# Refining a minibinder against a Rap1a immunity protein domain

The target was a Rap1a immunity protein domain-containing protein from Morganellaceae, possibly represented here by a single domain.

Target sequence: MKKLLLLLLIPMPLFAQNYLWDGNSVHEYSQARERLMNDTLLDANDVVKSGMYSGYIAGTFDLGSGILFCPPRSVTLNQAMDVAAKHLKNSPEARNKQASHQVVDSFISAWPCPKK

Starting binder, 94 residues: SAEEMIKGMSPVERQIAFRGIVYMLSENFGVDLGEELEELSDPAASPEDIKALIERLKELAKKYAEMGTEDGKKIVKILEFLIKALEEELKERQ

In silico complex, binder last:
């Protein structure tokens, strides 16, 4: 039998991504932050990646606070970063998904809003 | 290198990273850049504003270098990175 079936499997159209980073990327950035905080030898690439993590978490936290999750006023950016990092570390099966969904899920779990 | 990583980033990614570095300096190291933060994240900042920011960061790096602590050394390396990134930004604007 000829191999005509292989020609039908080749083209898949590229789709524009509707989000900046997936969970794999943000997990890597969270690991760069941990290295920067724990090591005496700084890698300049880890400074950039740590910045990417801190900025991404700060933006997600600010947007969702009081809407999607309800953190007490005493929650710091460092605490939010640790909560998201723990979730990404413990949920490898979800890292191929949009990073903001993983981060928001971690904040909902940590700081659920009161039911009405 | 970090320079090549920054050059490969989109403007949005670069802004997220720089803003995040400033948050990290404040939250993790107690270094408050204040109003300089606004200029770091502003794509419309003038070359004169960028040059002034570079000089302020150099003065701050000297202050932390004189502390002689491990945290001071980390702060200096982060500030030197920001200075280098701003110098590259300045070259791109010519």
């Amino acid at each position: 039998m000829k191999k005509l079936l292989l020609l039908l499997l080749i083209p898949m159209p590229l789709f524009a991504q509707n989000y900046l980073w997936d969970g794999n990327s943000v997990h890597e950035y969270s690991q760069a932050r941990e290295r920067l905080m724990n090591d005496t030898l700084l890698d300049a690439n880890d400074v950039v990646k740590s910045g990417m993590y801190s900025g991404y978490i700060a933006g997600t936290f600010d947007l969702g606070s009081g809407i999607l999750f309800c953190p007490p006023r005493s929650v710091t950016l460092n605490q939010a970063m640790d909560v998201a990092a723990k979730h990404l570390k413990n949920s490898p099966e979800a890292r191929n998904k949009q990073a903001s969904h993983q981060v928001v899920d971690s904040f909902i779990s940590a700081w659920p809003c009161p039911k009405k | 290198s970090a320079e090549e990583m920054i050059k490969g980033m989109s403007p949005v990614e670069r802004q997220i990273a720089f803003r995040g570095i400033v948050y990290m300096l404040s939250e993790n190291f107690g270094v408050d850049l204040g109003e300089e933060l606004e200029e770091l994240s502003d794509p419309a900042a003038s070359p004169e504003d960028i040059k002034a920011l570079i000089e302020r960061l150099k003065e701050l790096a000297k202050k932390y270098a004189e502390m002689g602590t491990e945290d001071g050394k980390k702060i200096v390396k982060i500030l030197e990175f920001l200075i280098k990134a701003l110098e590259e930004e300045l070259k791109e604007r010519q």

The target site was largely helical, with nonpolar Val47, Val48 and Met52 beside a stretch of small residues: Gly51, Ser54, Gly55 and Ala58. It also included Trp21, Leu36, Met37, Leu42, Asp62, Leu77 and Asn78. The binder met it through helices 1, 2 and 5.

Nothing was assayed: all structures and outcomes were computational predictions. Each candidate introduced mutations into the working design, the best binder so far.

## Candidate 1

Ile6→Trp + Gly20→His scored far below the starting design. Binder Ile6 had rested on target Val48, while Gly20 had grazed target Gly51, Ser54 and Gly55. No reliable complex emerged. Both mutations added bulk, so either could have held the surfaces apart.

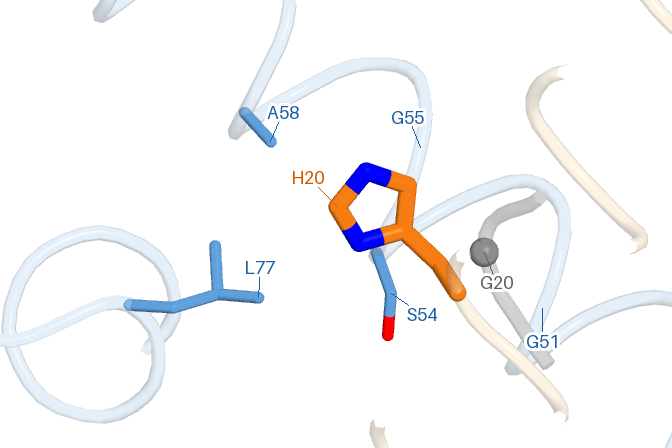
Gly20→His near target Gly51, Ser54 and Gly55, with the old residue gray, the new orange and the target's residues blue. Dashes in these pictures mark polar contacts in a single prediction; a bond that most other predictions lack is treated as absent in the text.

## Candidate 2

Ala17→Ile + Tyr23→Asn scored far below the working design. Ala17 had touched target Met52, and Tyr23 had covered target Ala58 and Leu77. With the binder's placement now uncertain, crowding by the branched isoleucine could not be distinguished from asparagine's shorter reach and poor fit to helices.

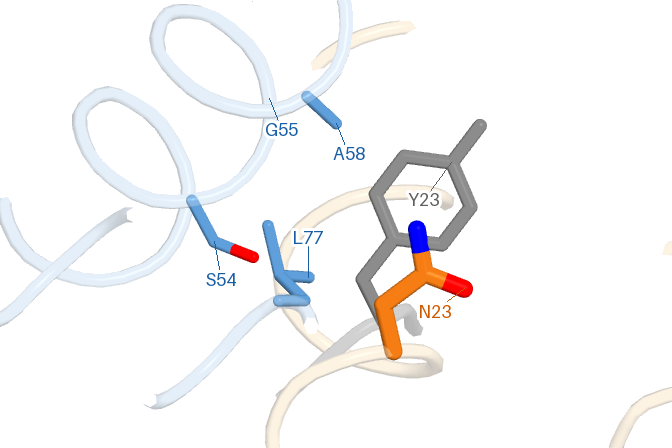
Tyr23→Asn beside target Ala58 and Leu77.

## Candidate 3

With Ile16→Phe + Gly20→Asn, the binder scored far below the working design. Ile16 had nestled among target Trp21, Met52 and Gly55, one helical turn from binder Gly20. Enlarging both residues may have overfilled this close approach, although no dependable arrangement was available to check.

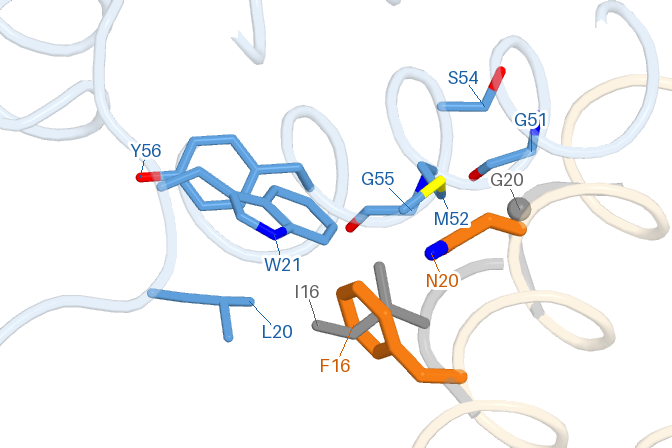
Ile16→Phe + Gly20→Asn, overlaid on the earlier pose, near target Trp21, Met52 and Gly55.

## Candidate 4

Tyr23→Phe + Asn28→Glu scored about level with the working design and was not kept. Glu28 still touched target Met37 but exchanged a hydrogen bond to target Asn78 for a salt bridge with Arg33. Phe23 only brushed the target, and Ala17 slipped off target Met52. The gains and losses may have cancelled.

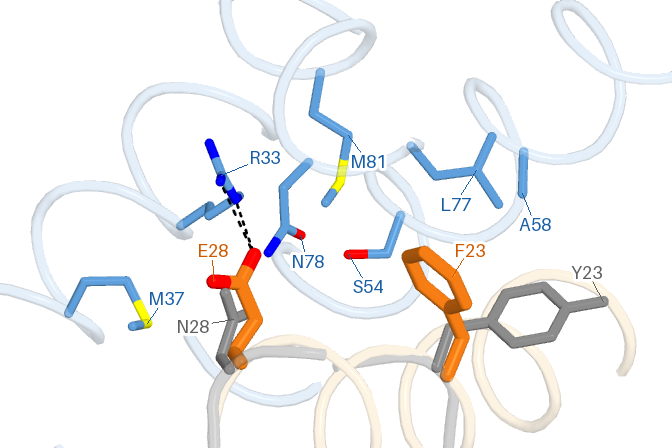
Tyr23→Phe + Asn28→Glu among target Arg33, Met37, Leu77 and Asn78.

## Candidate 5

Met5→Tyr + Lys74→Phe scored far below the working design and yielded no trustworthy complex. Flexible Met5 had lain against target Val48 and Lys49. Lys74 had donated hydrogen bonds to the target backbone at Leu36, Met37 and Asp39, which a phenyl ring cannot do.

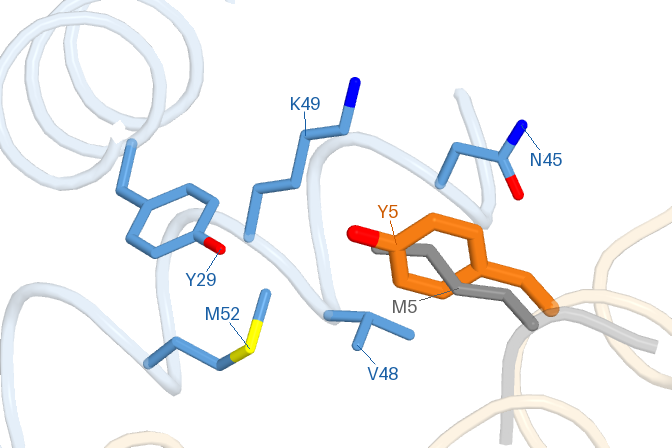
Met5→Tyr near target Val48, Lys49 and Met52.

## Candidate 6

The pair Glu13→Gln + Ser46→Asp scored below the working design. Gln13 stayed against target Trp21 but lost the glutamate's hydrogen bond to it, along with contact with target Leu20. An amide is generally a weaker acceptor than a carboxylate. This seemed the likelier cause, since binder position 46 had no lasting target contact in either form.

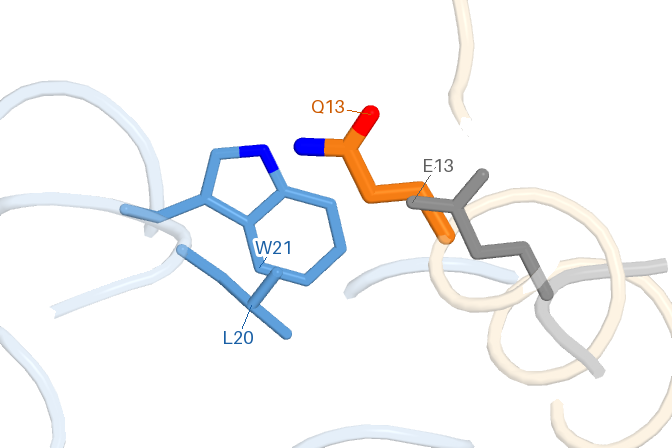
Glu13→Gln beside target Leu20 and Trp21.

## Candidate 7

Gly20→Ala + Tyr23→Gln scored far below the working design, and the binder could not be placed reliably. Even a methyl group may have been too large opposite target Gly51 and Gly55, but removing the aromatic ring from target Ala58 and Leu77 offered another explanation.

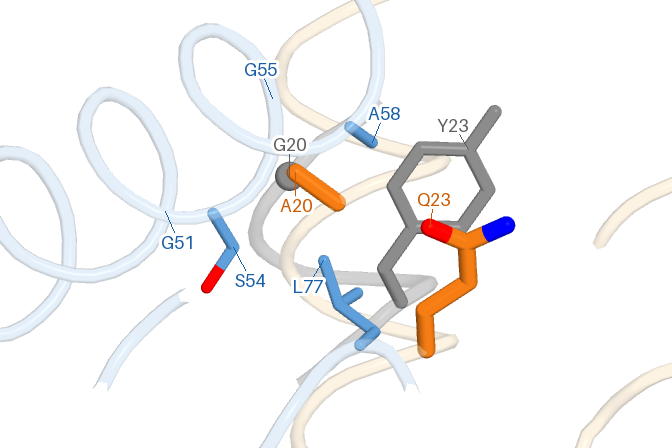
Gly20→Ala + Tyr23→Gln facing target Gly51, Gly55, Ala58 and Leu77.

## Candidate 8

Phe29→Tyr + Lys74→Met scored far below the working design. Met74 preserved contact with target Leu42 but lacked the amine that had bonded to the target backbone. Tyr29 gave up phenylalanine's contacts with target Leu36 and Met37, and binder Ile6, Ala17 and Asn28 also lost packing. Either mutation could have loosened the interface.

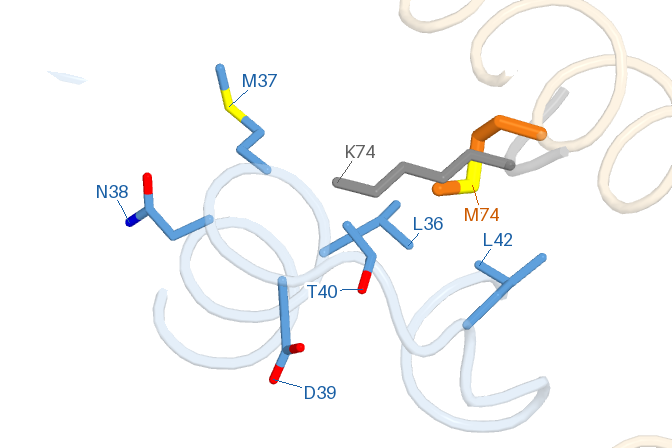
Lys74→Met near target Leu36, Met37, Asp39 and Leu42.

## Candidate 9

Carrying Glu13→Leu + Ile16→Val, this candidate scored far below the working design. Both original residues had met target Trp21. Leucine could not accept its hydrogen bond, and valine offered less packing surface, though without a credible complex these explanations remained inferences.

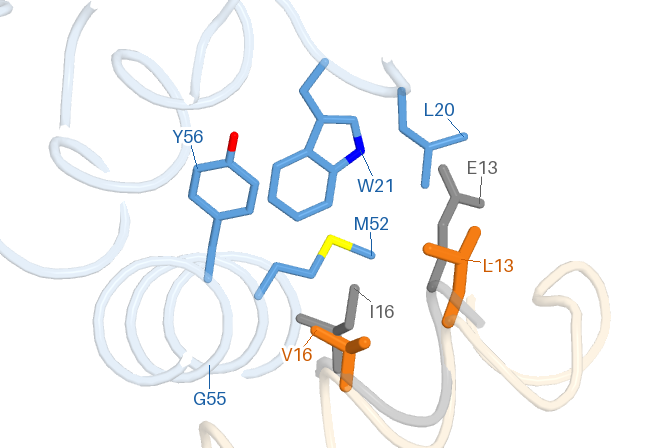
Glu13→Leu + Ile16→Val around target Leu20, Trp21 and Met52.

## Candidate 10

Met5→Thr + Gly20→Tyr scored far below the working design. Tyr20 found room against target Ser50, Gly51 and Ser54, and Tyr23 reached target Asn78, but Glu13 lost target Trp21. Thr5 touched target Ala44 instead of Val48 and Lys49. The binder seemed to accommodate the ring by shifting, at a cost elsewhere.

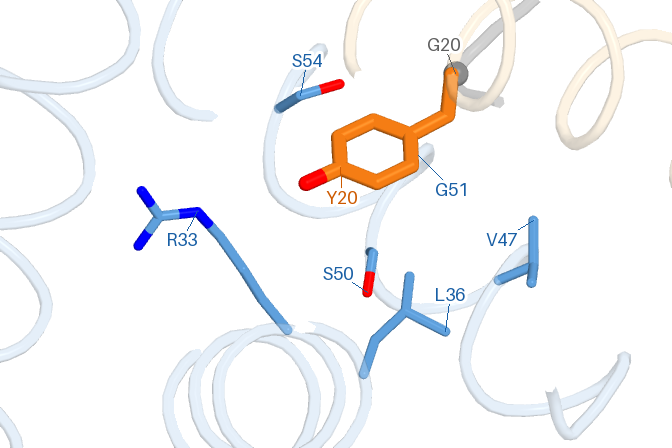
Gly20→Tyr near target Ser50, Gly51 and Ser54, with the old binder overlaid on the new pose.

## Candidate 11

Lys77→Leu + Phe81→Gln scored far above the working design and replaced it. Where lysine had touched only target Leu42, leucine also reached Ala44 and Val47, a plausible match for this nonpolar patch. Further along helix 5, Gln81 kept target Val47 and Val48 and added Ala44. Binder Met24 gained target Met37, while binder Met9, Ala17 and Ile21 lost some packing. This comparison could not divide the credit between the mutations.

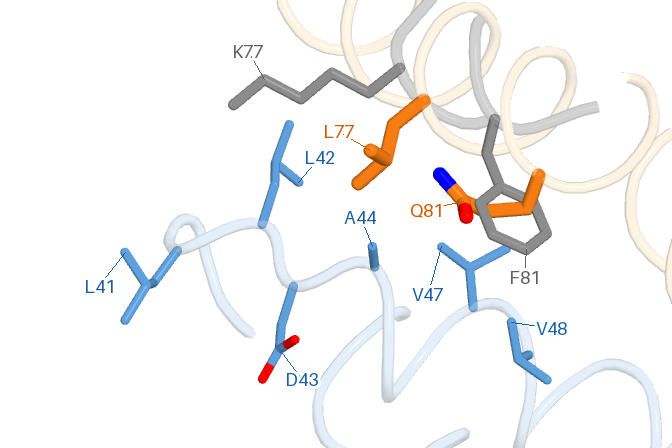
Lys77→Leu + Phe81→Gln against target Leu42, Ala44, Val47 and Val48.

## Candidate 12

Ser26→Val + Gln81→Asp scored about the same as the new working design and was set aside. Binder position 26 stayed out of steady contact, while Asp81 retained target Val47 and Val48 but lost Ala44. Amid mixed changes elsewhere, glutamine itself appeared dispensable.

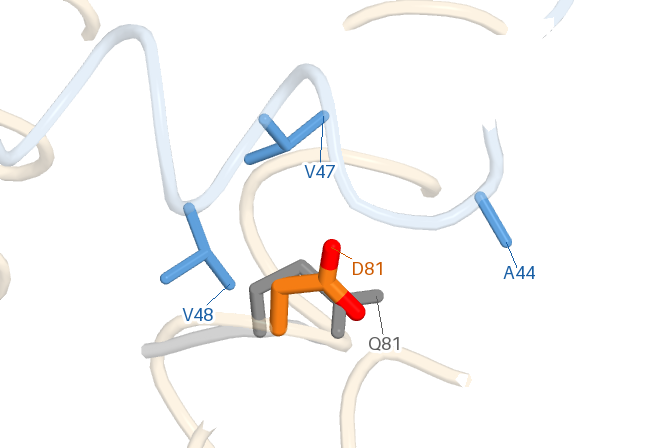
Gln81→Asp beside target Ala44, Val47 and Val48.

## Candidate 13

Ile16→Leu + Gly20→Asn scored far below the working design, with no convincing docked arrangement. Leucine preserved isoleucine's size, though not its shape, at a position that had met target Trp21, Met52, Gly55 and Tyr56. Suspicion again fell on replacing Gly20, although that change was not isolated.

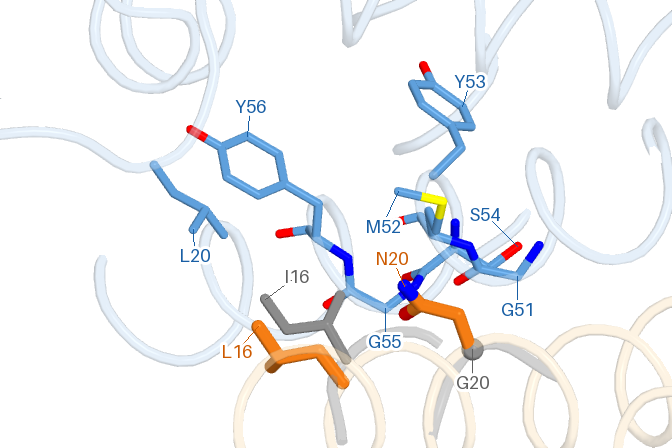
Ile16→Leu + Gly20→Asn, overlaid on the earlier pose, near target Gly51, Met52 and Gly55.

## Candidate 14

Ile21→Thr + Leu77→Asp scored below the working design. Asp77 kept target Leu42 but lost Ala44 and Val47, suggesting that a short, charged side chain suited this patch poorly. Thr21 lost isoleucine's faint contact with target Val47, and binder Lys74 lost its hydrogen bond to target Leu36.

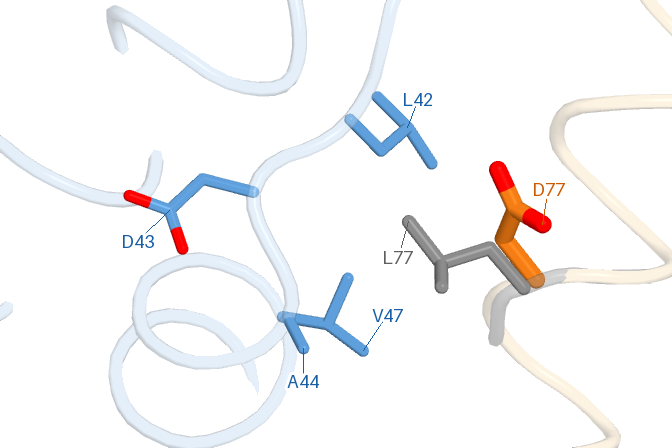
Leu77→Asp near target Leu42, Asp43, Ala44 and Val47.

## Candidate 15

Glu39→Ala + Gln81→Phe scored far below the working design. The restored ring touched target Val47 and Val48 but not Ala44. Binder Met9, Ala17 and Ile21 regained packing as Met5, Ile6 and Tyr23 lost some, so phenylalanine may have seated the binder less favorably. Binder position 39 had no stable target contact, but an indirect effect remained possible.

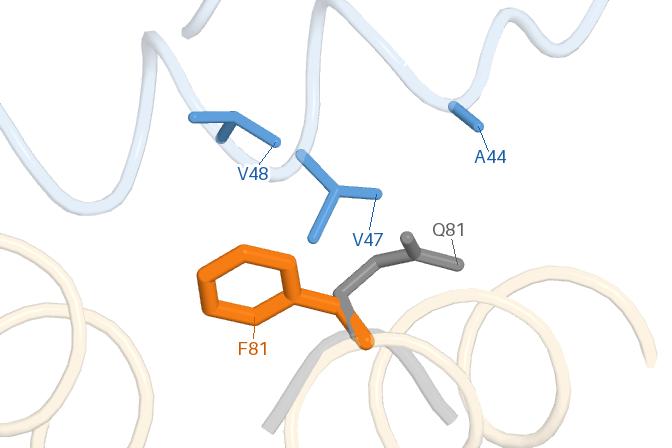
Gln81→Phe beside target Ala44, Val47 and Val48.

## Candidate 16

With Ile6→Val + Glu13→Gln, the binder scored below the working design. Val6 maintained contact with target Val48, whereas Gln13 again lost target Leu20 and the hydrogen bond to Trp21. Repeating the pattern of candidate 6 strengthened the case for glutamate.

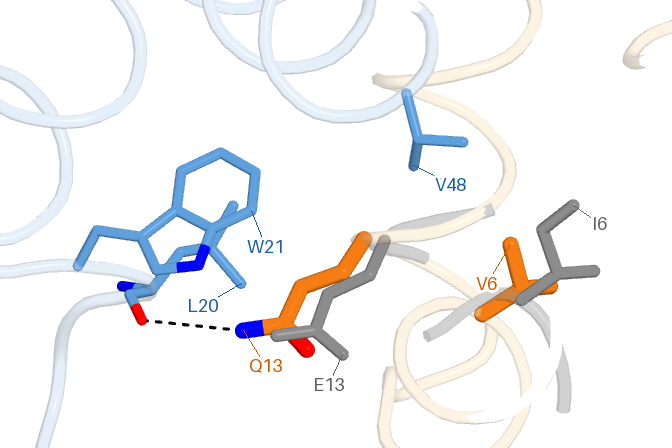
Ile6→Val + Glu13→Gln with target Leu20, Trp21 and Val48.

## Candidate 17

Asn28→Gly + Leu77→Lys scored far below the working design. Glycine surrendered packing against target Met37 and the hydrogen bond to Asn78, and may have destabilized helix 2. Lys77 retained target Leu42 but not Ala44 or Val47. Both mutations plausibly contributed.

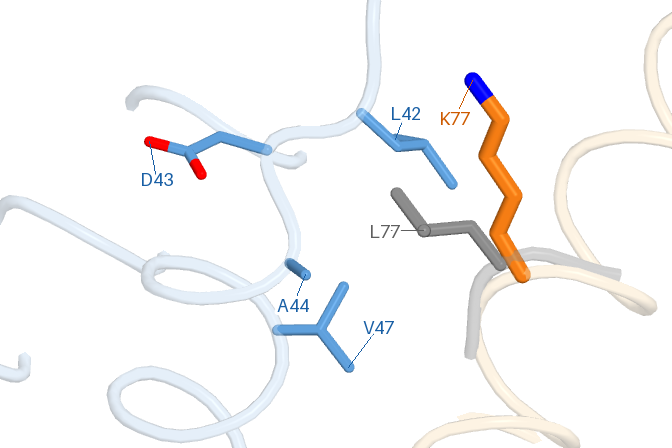
Leu77→Lys near target Leu42, Ala44 and Val47.

## Candidate 18

Ala17→Leu + Tyr23→Glu scored above the working design, and both mutations were carried forward. Ala17 had only skimmed target Gly51 and Met52; the longer leucine settled against Val48 and Gly51. Glu23 kept target Leu77 but left Ala58. Binder Arg19 now lay across target Gly55 and Ala58 and formed a salt bridge with Asp62, although binder Met24 lost target Leu36 and Ser50. Leucine may have filled a gap while removing tyrosine made room for arginine, but neither effect was isolated.

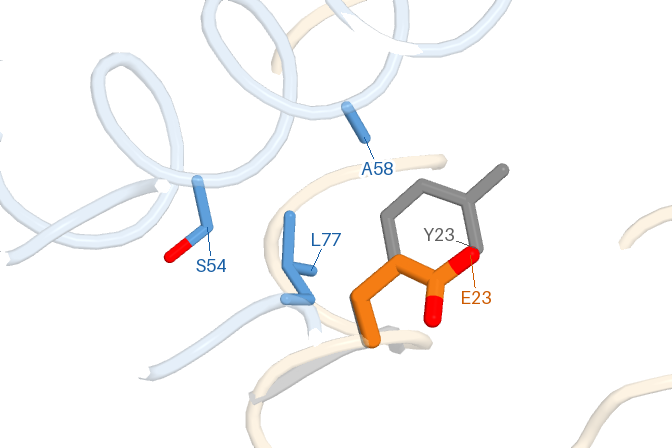
Tyr23→Glu beside target Ser54, Ala58 and Leu77.

## Candidate 19

Ile78→Ala + Gln81→Ala scored roughly level with the working design and was not adopted. Ala78 merely grazed target Val47, and Ala81 target Val48, where the larger residues had packed. Lys74 gained packing against target Leu36, but the contacts did not readily explain this tolerance.

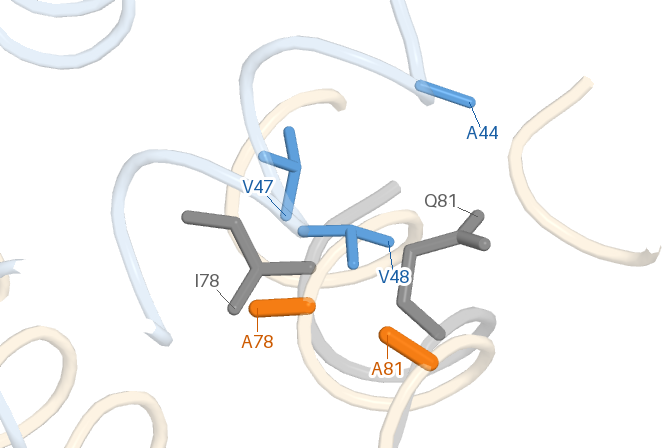
Ile78→Ala + Gln81→Ala opposite target Ala44, Val47 and Val48.

## The final design

Candidate 18 was the best overall. Carrying Ala17→Leu + Tyr23→Glu + Lys77→Leu + Phe81→Gln, it scored far above the start and had a confidently predicted interface.

Final sequence: SAEEMIKGMSPVERQILFRGIVEMLSENFGVDLGEELEELSDPAASPEDIKALIERLKELAKKYAEMGTEDGKKIVLILEQLIKALEEELKERQ

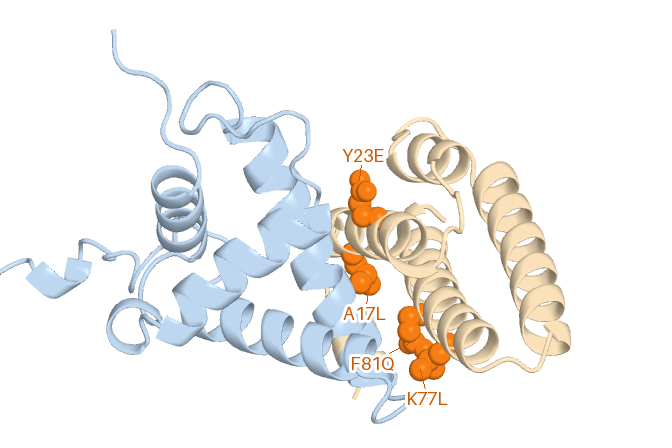
The final complex, with the target pale blue, the binder pale orange and side chains differing from the start as orange spheres.

## What this target wanted from a binder

The predictions favored aliphatic packing around target Leu42, Ala44, Val47 and Val48, supplied by leucines at binder positions 77 and 17 alongside Met5 and Ile6. Candidates with lysine or aspartate at binder position 77, or phenylalanine at 81, fared worse. Position 81 tolerated glutamine, aspartate or alanine.

On helix 2, they favored Ile16 against target Trp21 and Met52, and Gly20 opposite the target's small residues. Every candidate replacing that glycine scored far below its working design, although each carried a second mutation.

The favored polar contacts joined binder Glu13 to target Trp21, binder Lys74 to the target backbone at Leu36, and binder Arg19, accompanied by Glu23, to target Asp62. Binder position 28 accepted asparagine or glutamate beside target Met37. The predictions argued against neutralizing Glu13, making Lys74 nonpolar or reducing Asn28 to glycine.